The target is an SH3 domain-containing protein.

Target sequence: MSTNFELRRQTDDLVYSFARADRPDGLLGFKRADRDLWIVFKGRLGWVAWDDENQVVAGRPWNVLPEDQPADCPPQGDWVSKKGNRSYVYELVHVNPSDP

Starting antibody Fv, numbered sequentially along each chain: VH: EVQLQESGPSLVKPSQTLSLTCSVTGDSVDEHLWSWIRKFPGNKLEYMGYIHDDGDLEYHPSLKSRISITRDTSKNQYYLQLNSVTTEDTATYYCARGQVGYWGQGTSVTVSS VL: DIVLTQSPATLSVTPGDSVSLSCRASQSVNDRLHWYQQKSHESPRLLIKYATRLLSGIPSRFSGSGSGTDFTLSINSVETEDFGMYFCQQTYKFPFTFGGGTKLEIK

Folding the sequences together gives this model.
Amino acid sequence: MSTNFELRRQTDDLVYSFARADRPDGLLGFKRADRDLWIVFKGRLGWVAWDDENQVVAGRPWNVLPEDQPADCPPQGDWVSKKGNRSYVYELVHVNPSDP
Amino acid sequence: EVQLQESGPSLVKPSQTLSLTCSVTGDSVDEHLWSWIRKFPGNKLEYMGYIHDDGDLEYHPSLKSRISITRDTSKNQYYLQLNSVTTEDTATYYCARGQVGYWGQGTSVTVSS
Amino acid sequence: DIVLTQSPATLSVTPGDSVSLSCRASQSVNDRLHWYQQKSHESPRLLIKYATRLLSGIPSRFSGSGSGTDFTLSINSVETEDFGMYFCQQTYKFPFTFGGGTKLEIK
């Protein structure tokens, strides 16, 4: 499996790609191709963008409660993250696996 | 609303350096991607490169030896420098925010003796 | 580099006609194909992102379709303000590239 999801930054169309990968803790995870950043299900928090190096939440779905989220994949739509003193909005899009 | 305005010389001699400025209002050049694109006579477009909000650069491989994109956050401007120009660099040059989207008005540059 | 081939090079039509413009990629670009319009003496204007997403403020007579390698921009009932150049752009793989353009002109 290659790319499962993209985060598309709304202001400039910067795109980050995520694909299913094994997590050290054995849980379901999707890893960003270029960094140790993950999309994972974090219990009561639901799906989050998770920075494994710093052990912090880097982003969250906008206005989708954890109980309304799919159990086996991150919700599509707006996700919000913070970079420095500015918040960025991404759209999470489920994509077909790319044909290498 | 974001506005981008290119400025610089309209005529440059071969072998000289082309230097252009993009002045940005309504947004900050230390955020987003900021691009240079050019349109040659005959309607051929080339995406020259961009500067990332963290300062990383991407340059078209054919230009990599002679292009420089920089920014000055205190003036809210970013710049194109293209060294050793030839007549084949004659084009309209656009600055733009992002990989897709909003372009400035463009500035016509002729490279001629 | 990913080559985008636009056809036809020129399309001569009467206002009211419906037209389709083609963009073909030398390899799959998934849906990361975008359409611009450029009228005389203006900068390019983005019409459609990601193959099918019409930008706010663009008339609904414009639509986009396709994915992978074959993409189409459709204009339903061409209006006089629609004449000009149309370009496709891919942002799947750097360097990002443009098609050679289709000129839409009055018959």

None of these binders has been made or tested; the structures and binding effects are all computed predictions.

## Design 1: CDR-H3

G to R at position H:98 is expected to weaken the complex severely. (H: and L: mark the binder's heavy and light chains; unprefixed residues are the target's.) The glycine only grazes D12, and the arginine variant has no reliable docked structure. Arginine might seem a good partner for an aspartate, but this spot may lack room for it, or the loop may need glycine's flexibility. The starting design remains the incumbent.

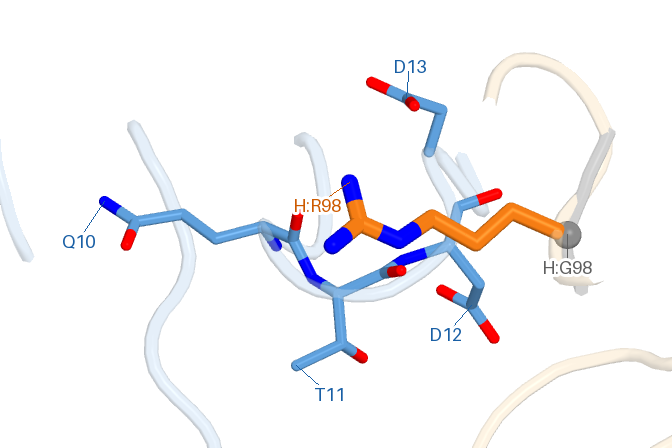
G to R at H:98, overlaid on the earlier pose near T11, D12 and D13, with the old side chain gray, the new one orange and target residues blue. The close-ups each come from a single predicted structure, whose polar contacts are dashed; the text counts only contacts that most of the models share.

## Design 2: CDR-L3

The variant with Y to L at position L:92 is predicted to perform on par with the incumbent, which stays. The tyrosine just brushes S98, and leucine makes no lasting contact. An unfavorable approach between L:D31 and E6 also disappears, with no evident benefit. The aromatic ring seems to contribute little at this edge of the interface.

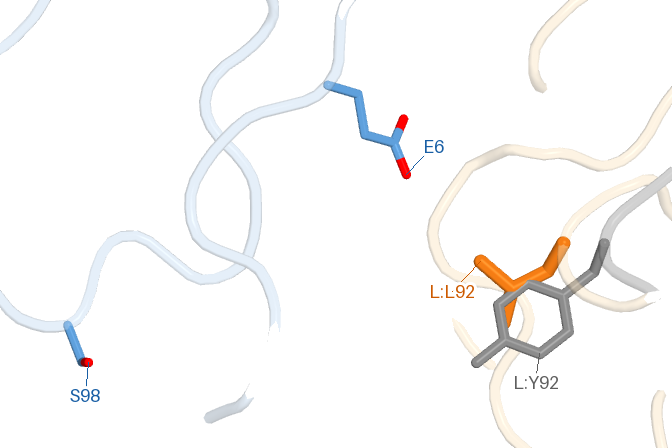
Y to L at L:92, shown with E6 and S98.

## Design 3: CDR-H1 and the light framework

Introduced together, D to S at position H:27 and K to A at position L:49 loosen predicted binding drastically and are discarded. The variant cannot be placed on the target with confidence. In the incumbent, H:D27 has no steady contact, while L:K49 lies against D13 and forms a salt bridge with it. Losing that charge pair is the likelier cause, though neither mutation is tried alone.

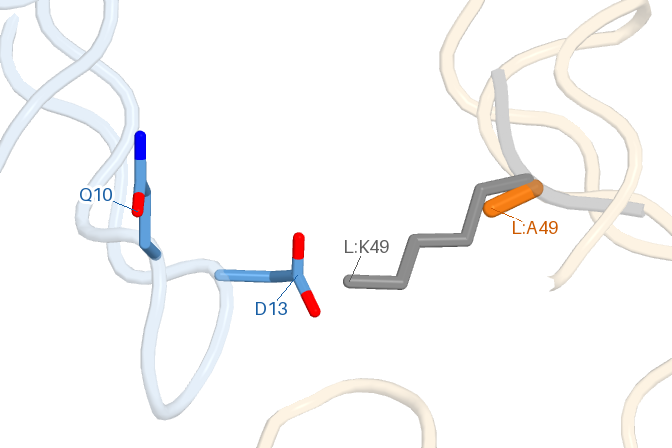
K to A at L:49, overlaid on the earlier pose beside Q10 and D13.

## Design 4: CDR-H1, CDR-L1 and CDR-L3

With L to V at position H:33, D to E at position L:31 and Y to L at position L:92, computed binding holds steady. Valine keeps the packing on D12 and L14, along with a backbone hydrogen bond to D12 that needs no particular side chain. Glutamate keeps the salt bridge to R8 without crowding E6, and L:L92 again makes no stable contact.

Elsewhere, H:D54 and H:D56 pair with R35 and H:Q99 meets L14. These additions bring no net gain, so the incumbent stays.

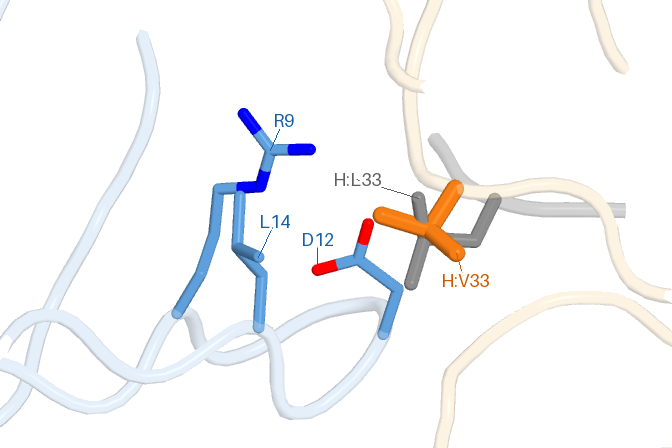
L to V at H:33, shown with R9, D12 and L14.

## Design 5: CDR-H2 and CDR-L2

D to N at position H:53 plus R to S at position L:53 is expected to weaken the complex greatly. No dependable pose emerges, and the pair is dropped. H:D53 normally bridges to R9 and K83, and L:R53 to E91. Each also sits near a like charge, D12 and R8 respectively, so neutral replacements could relieve some repulsion. The salt bridges apparently matter more, although the two mutations' shares cannot be separated.

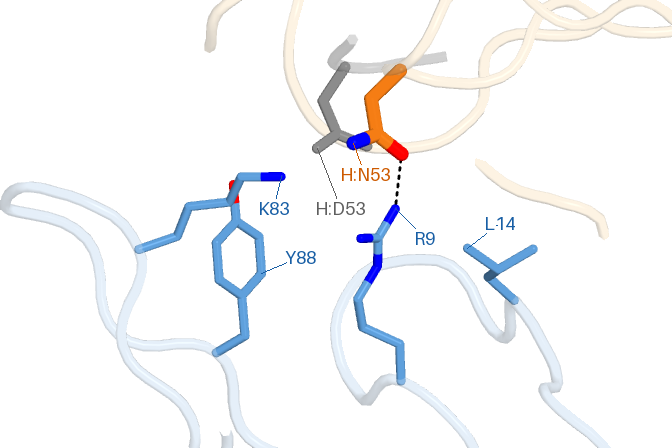
D to N at H:53, shown with R9, L14, K83 and Y88.

## Design 6: CDR-L1

The variant with N to R at position L:30 is predicted to outperform the incumbent and takes its place. Asparagine hardly reaches S98, whereas the longer arginine forms a salt bridge with E6 and rests against V95. The close approach of L:D31 to E6 disappears too. A positive charge probably suits this spot because it gives E6 a partner beside an otherwise repulsive binder aspartate.

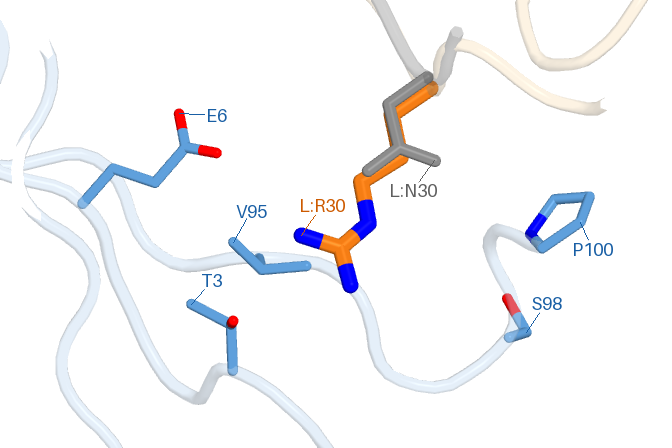
N to R at L:30, shown with E6, V95 and S98.

## Design 7: CDR-H1 and CDR-H2

Built into the incumbent, H to D at position H:32 and H to D at position H:52 tighten predicted binding, and both are carried forward. H:D32 retains the hydrogen bond to T11 and the packing on D12, and adds a salt bridge to R86. It gives up packing on T11 and puts a negative charge near D12.

H:D52 loses the histidine's contact with L14 and hydrogen bond to Y16, while nearby H:D54 gains a salt bridge to K83. Extra negative charge plausibly suits this basic side of the target, but neither mutation can be credited alone.

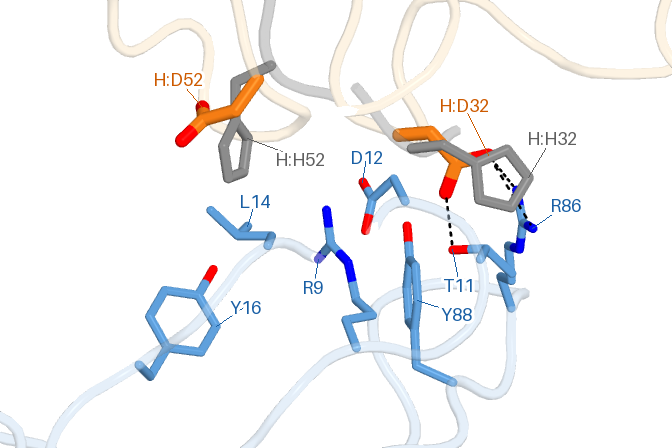
H to D at both H:32 and H:52, shown with T11, D12, L14, Y16 and R86.

## Design 8: CDR-H2

For D to E at position H:54, predicted binding is essentially unchanged. Aspartate already pairs with R35 and K83. Glutamate keeps those partners, packs against R35 and reaches the target's R32 as well. However, both it and H:D56 now lie close to D34, and that repulsion may cancel the gain. The incumbent keeps its aspartate.

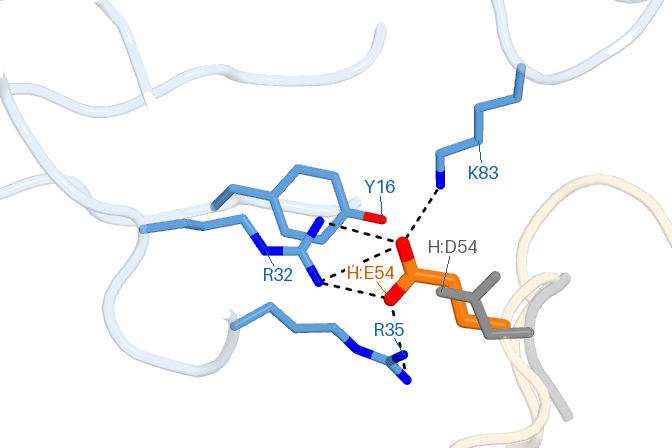
D to E at H:54, shown with the target's R32, R35 and K83.

## Design 9: CDR-H3 and CDR-L1

Combining Q to N at position H:99, V to D at position H:100 and R to M at position L:32 is expected to weaken the complex sharply. The variant has no convincing pose and is set aside.

In the incumbent, H:Q99 hydrogen-bonds to D12 backbone to backbone, which asparagine could also do. The other mutations look more disruptive: aspartate puts a negative charge where H:V100 touches D13, and methionine cannot replace the salt bridge from L:R32 to E6, even if it could still pack on V15. Either or both could be responsible.

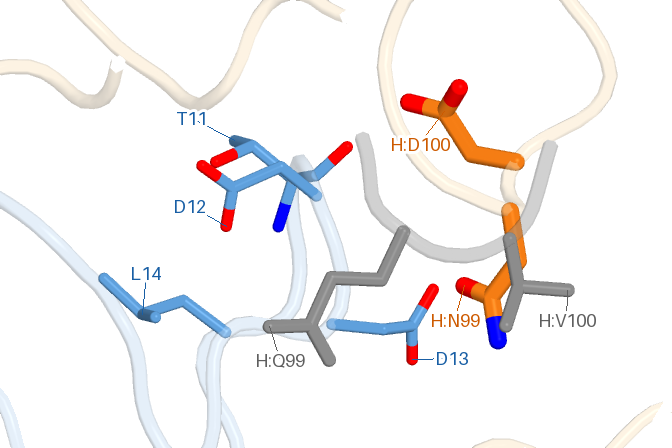
Q to N at H:99 and V to D at H:100, overlaid on the earlier pose near D12, D13 and L14.

## Design 10: CDR-H3

The variant with Q to P at position H:99 is modelled as roughly equal to the incumbent, which stays. Proline has no backbone NH, and the hydrogen bond with D12 is lost, but its ring settles against D13 and L14. H:R97 takes over packing on D12 from H:L33, and L:D31 moves near E6 again. The new packing seems to make up for the missing bond.

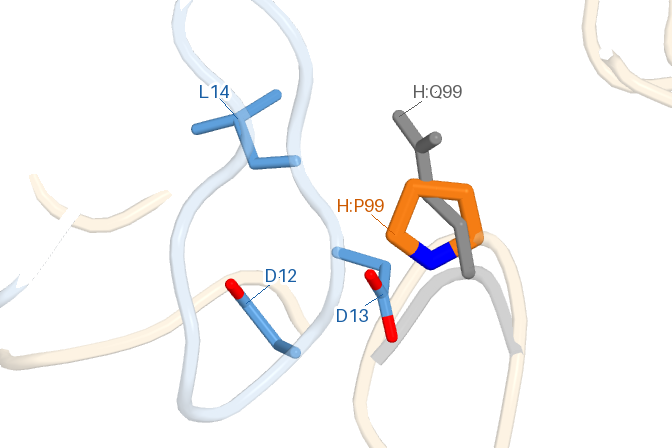
Q to P at H:99, shown with D12, D13 and L14.

## Design 11: CDR-H3 and CDR-L1

Placed in the incumbent, Q to K at position H:99 and R to G at position L:30 loosen predicted binding and are not kept. Lysine preserves the backbone bond with D12 and adds contact with L14. Glycine forfeits the salt bridge to E6 and the packing on V95 and D99, while L:R32 ends up near the like-charged R8. Given design 6, losing the arginine is the more plausible cause, though lysine is not tried separately.

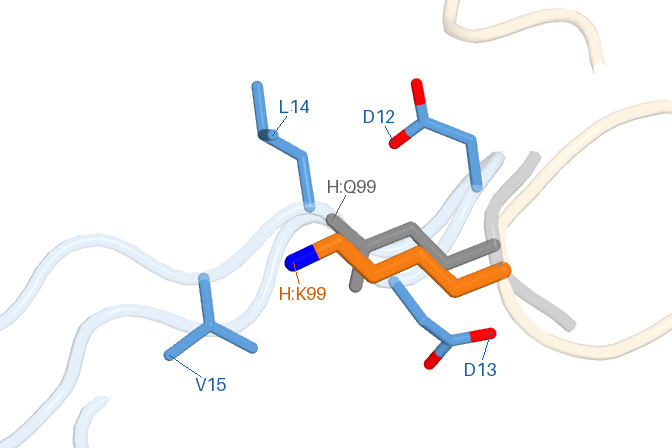
Q to K at H:99, shown with D12, D13, L14 and V15.

## Design 12: CDR-L2

With Y to F at position L:50, computed binding worsens, so the tyrosine stays. Phenylalanine still packs on R8 and D13 and even picks up V15, but it lacks the hydroxyl that hydrogen-bonds to D13. H:V100 also loses contact with D13, H:L33 stops packing on D12, and L:D31 approaches E6. The hydroxyl may therefore help hold the surrounding interface in place.

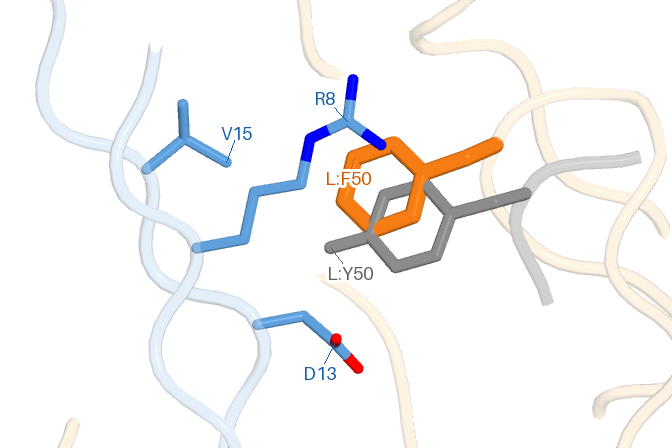
Y to F at L:50, shown with R8, D13 and V15.

## Design 13: CDR-H1, CDR-H3 and CDR-L3

Together, E to A at position H:31, Q to P at position H:99 and Y to L at position L:92 are expected to strengthen the complex, and this design becomes the incumbent. Alanine gives up the glutamate's salt bridge to R86 but still packs there, and its backbone gains a hydrogen bond to Y88. R86 now pairs with H:D30 and no longer with H:D27 or H:D32.

H:P99 trades the D12 backbone bond for packing on D13 and L14, with the same neighboring shifts as in design 10. L:L92 loses the tyrosine's faint contact with P100. Both were neutral alone in earlier designs, which points toward the alanine, but the gain may require the combination.

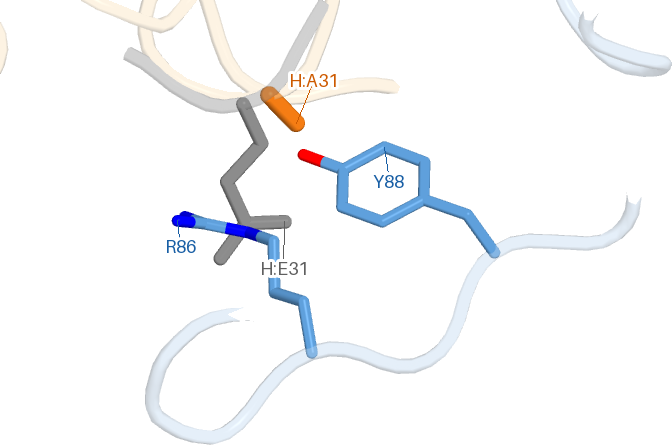
E to A at H:31, shown with R86 and Y88.

## Design 14: CDR-H2

In this new background, the variant with D to E at position H:54 is predicted to match the incumbent and is not adopted. Glutamate again keeps R35 and K83, packs on R35 and adds the target's R32, while it and H:D56 come close to D34. A new hydrogen bond from H:S28 to R86 does not tip the balance. Either acidic side chain appears adequate here.

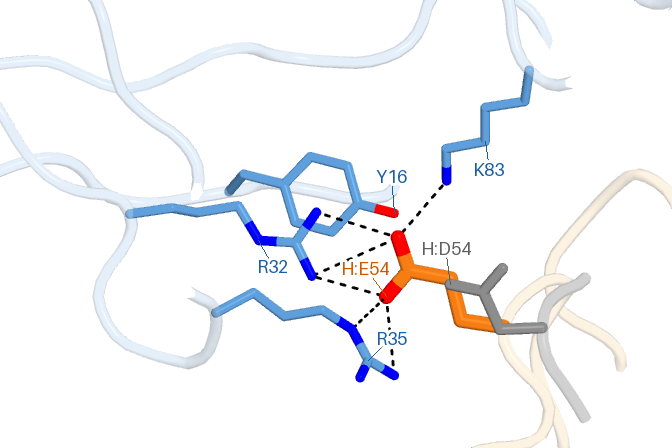
D to E at H:54, shown with Y16, R32, R35 and K83 of the target.

## Design 15: CDR-H1, CDR-L1 and CDR-L2

Added to the incumbent, D to F at position H:32, R to G at position L:30 and Y to K at position L:50 loosen predicted binding severely and are rejected. With no trustworthy pose, only the old contacts offer clues. Phenylalanine cannot make the aspartate's hydrogen bond to T11, glycine removes the reach to E6 and V95, and lysine replaces a ring lying against R8 with a like charge. The damage cannot be assigned to any one mutation.

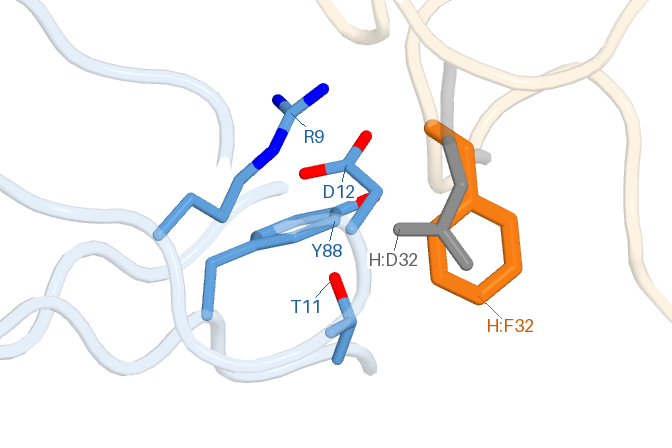
D to F at H:32, shown with R9, T11, D12 and Y88.

## Design 16: CDR-L2

For Y to Q at position L:50, predicted binding is far worse, and the incumbent stands. The variant cannot be docked reliably. Glutamine can form hydrogen bonds, but it lacks the broad ring that tyrosine lays against R8 and D13. Since phenylalanine costs less, the ring probably provides the main support, with the hydroxyl adding to it.

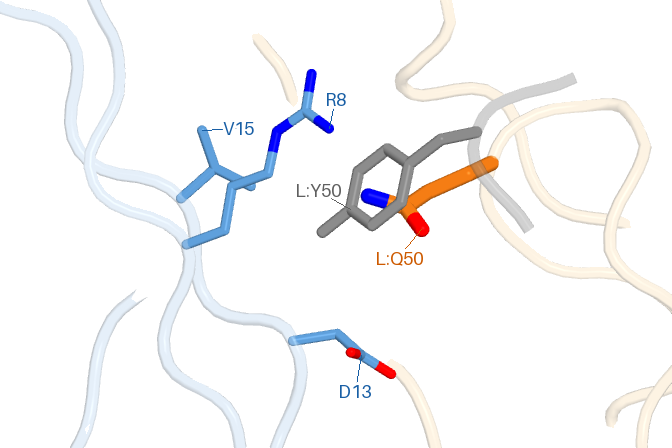
Y to Q at L:50, shown with R8, D13 and V15.

## What the predictions favor

The best overall is design 13, which has a confidently modelled interface and is predicted to bind far better than the start. It carries H:A31, H:D32, H:D52, H:P99, L:R30 and L:L92.

Final sequence: VH: EVQLQESGPSLVKPSQTLSLTCSVTGDSVDADLWSWIRKFPGNKLEYMGYIDDDGDLEYHPSLKSRISITRDTSKNQYYLQLNSVTTEDTATYYCARGPVGYWGQGTSVTVSS VL: DIVLTQSPATLSVTPGDSVSLSCRASQSVRDRLHWYQQKSHESPRLLIKYATRLLSGIPSRFSGSGSGTDFTLSINSVETEDFGMYFCQQTLKFPFTFGGGTKLEIK

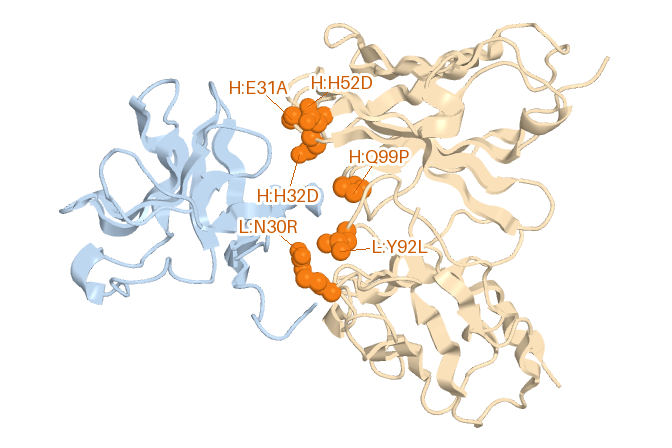
The final complex, with the target pale blue, the binder pale orange and side chains that differ from the start as orange spheres.

The predictions favor a binder that grips the stretch from T11 to V15 and matches the charges on either side. At the center, D13 is best served by tyrosine at L:50, with both ring and hydroxyl, supported by lysine at L:49 and valine at H:100. H:32, H:33 and H:R97 supply hydrogen bonds to T11 and D12, while proline at H:99 can substitute packing for a backbone bond.

On the heavy-chain side, the basic R9, R35, K83 and R86 favor acidic partners at H:30, H:53, H:54 and H:56, with alanine fitting at H:31. On the light-chain side, arginines at L:30 and L:32 suit E6, arginine at L:53 suits E91, and an acid at L:31 suits R8.

There is latitude at L:92, and lengthening H:54 offers no predicted gain. The models argue against arginine at H:98 and against replacing L:Y50. Evidence from combined mutations also cautions against adding negative charge beside D13 or stripping the charges from L:30, L:32, L:49, L:53 and H:53.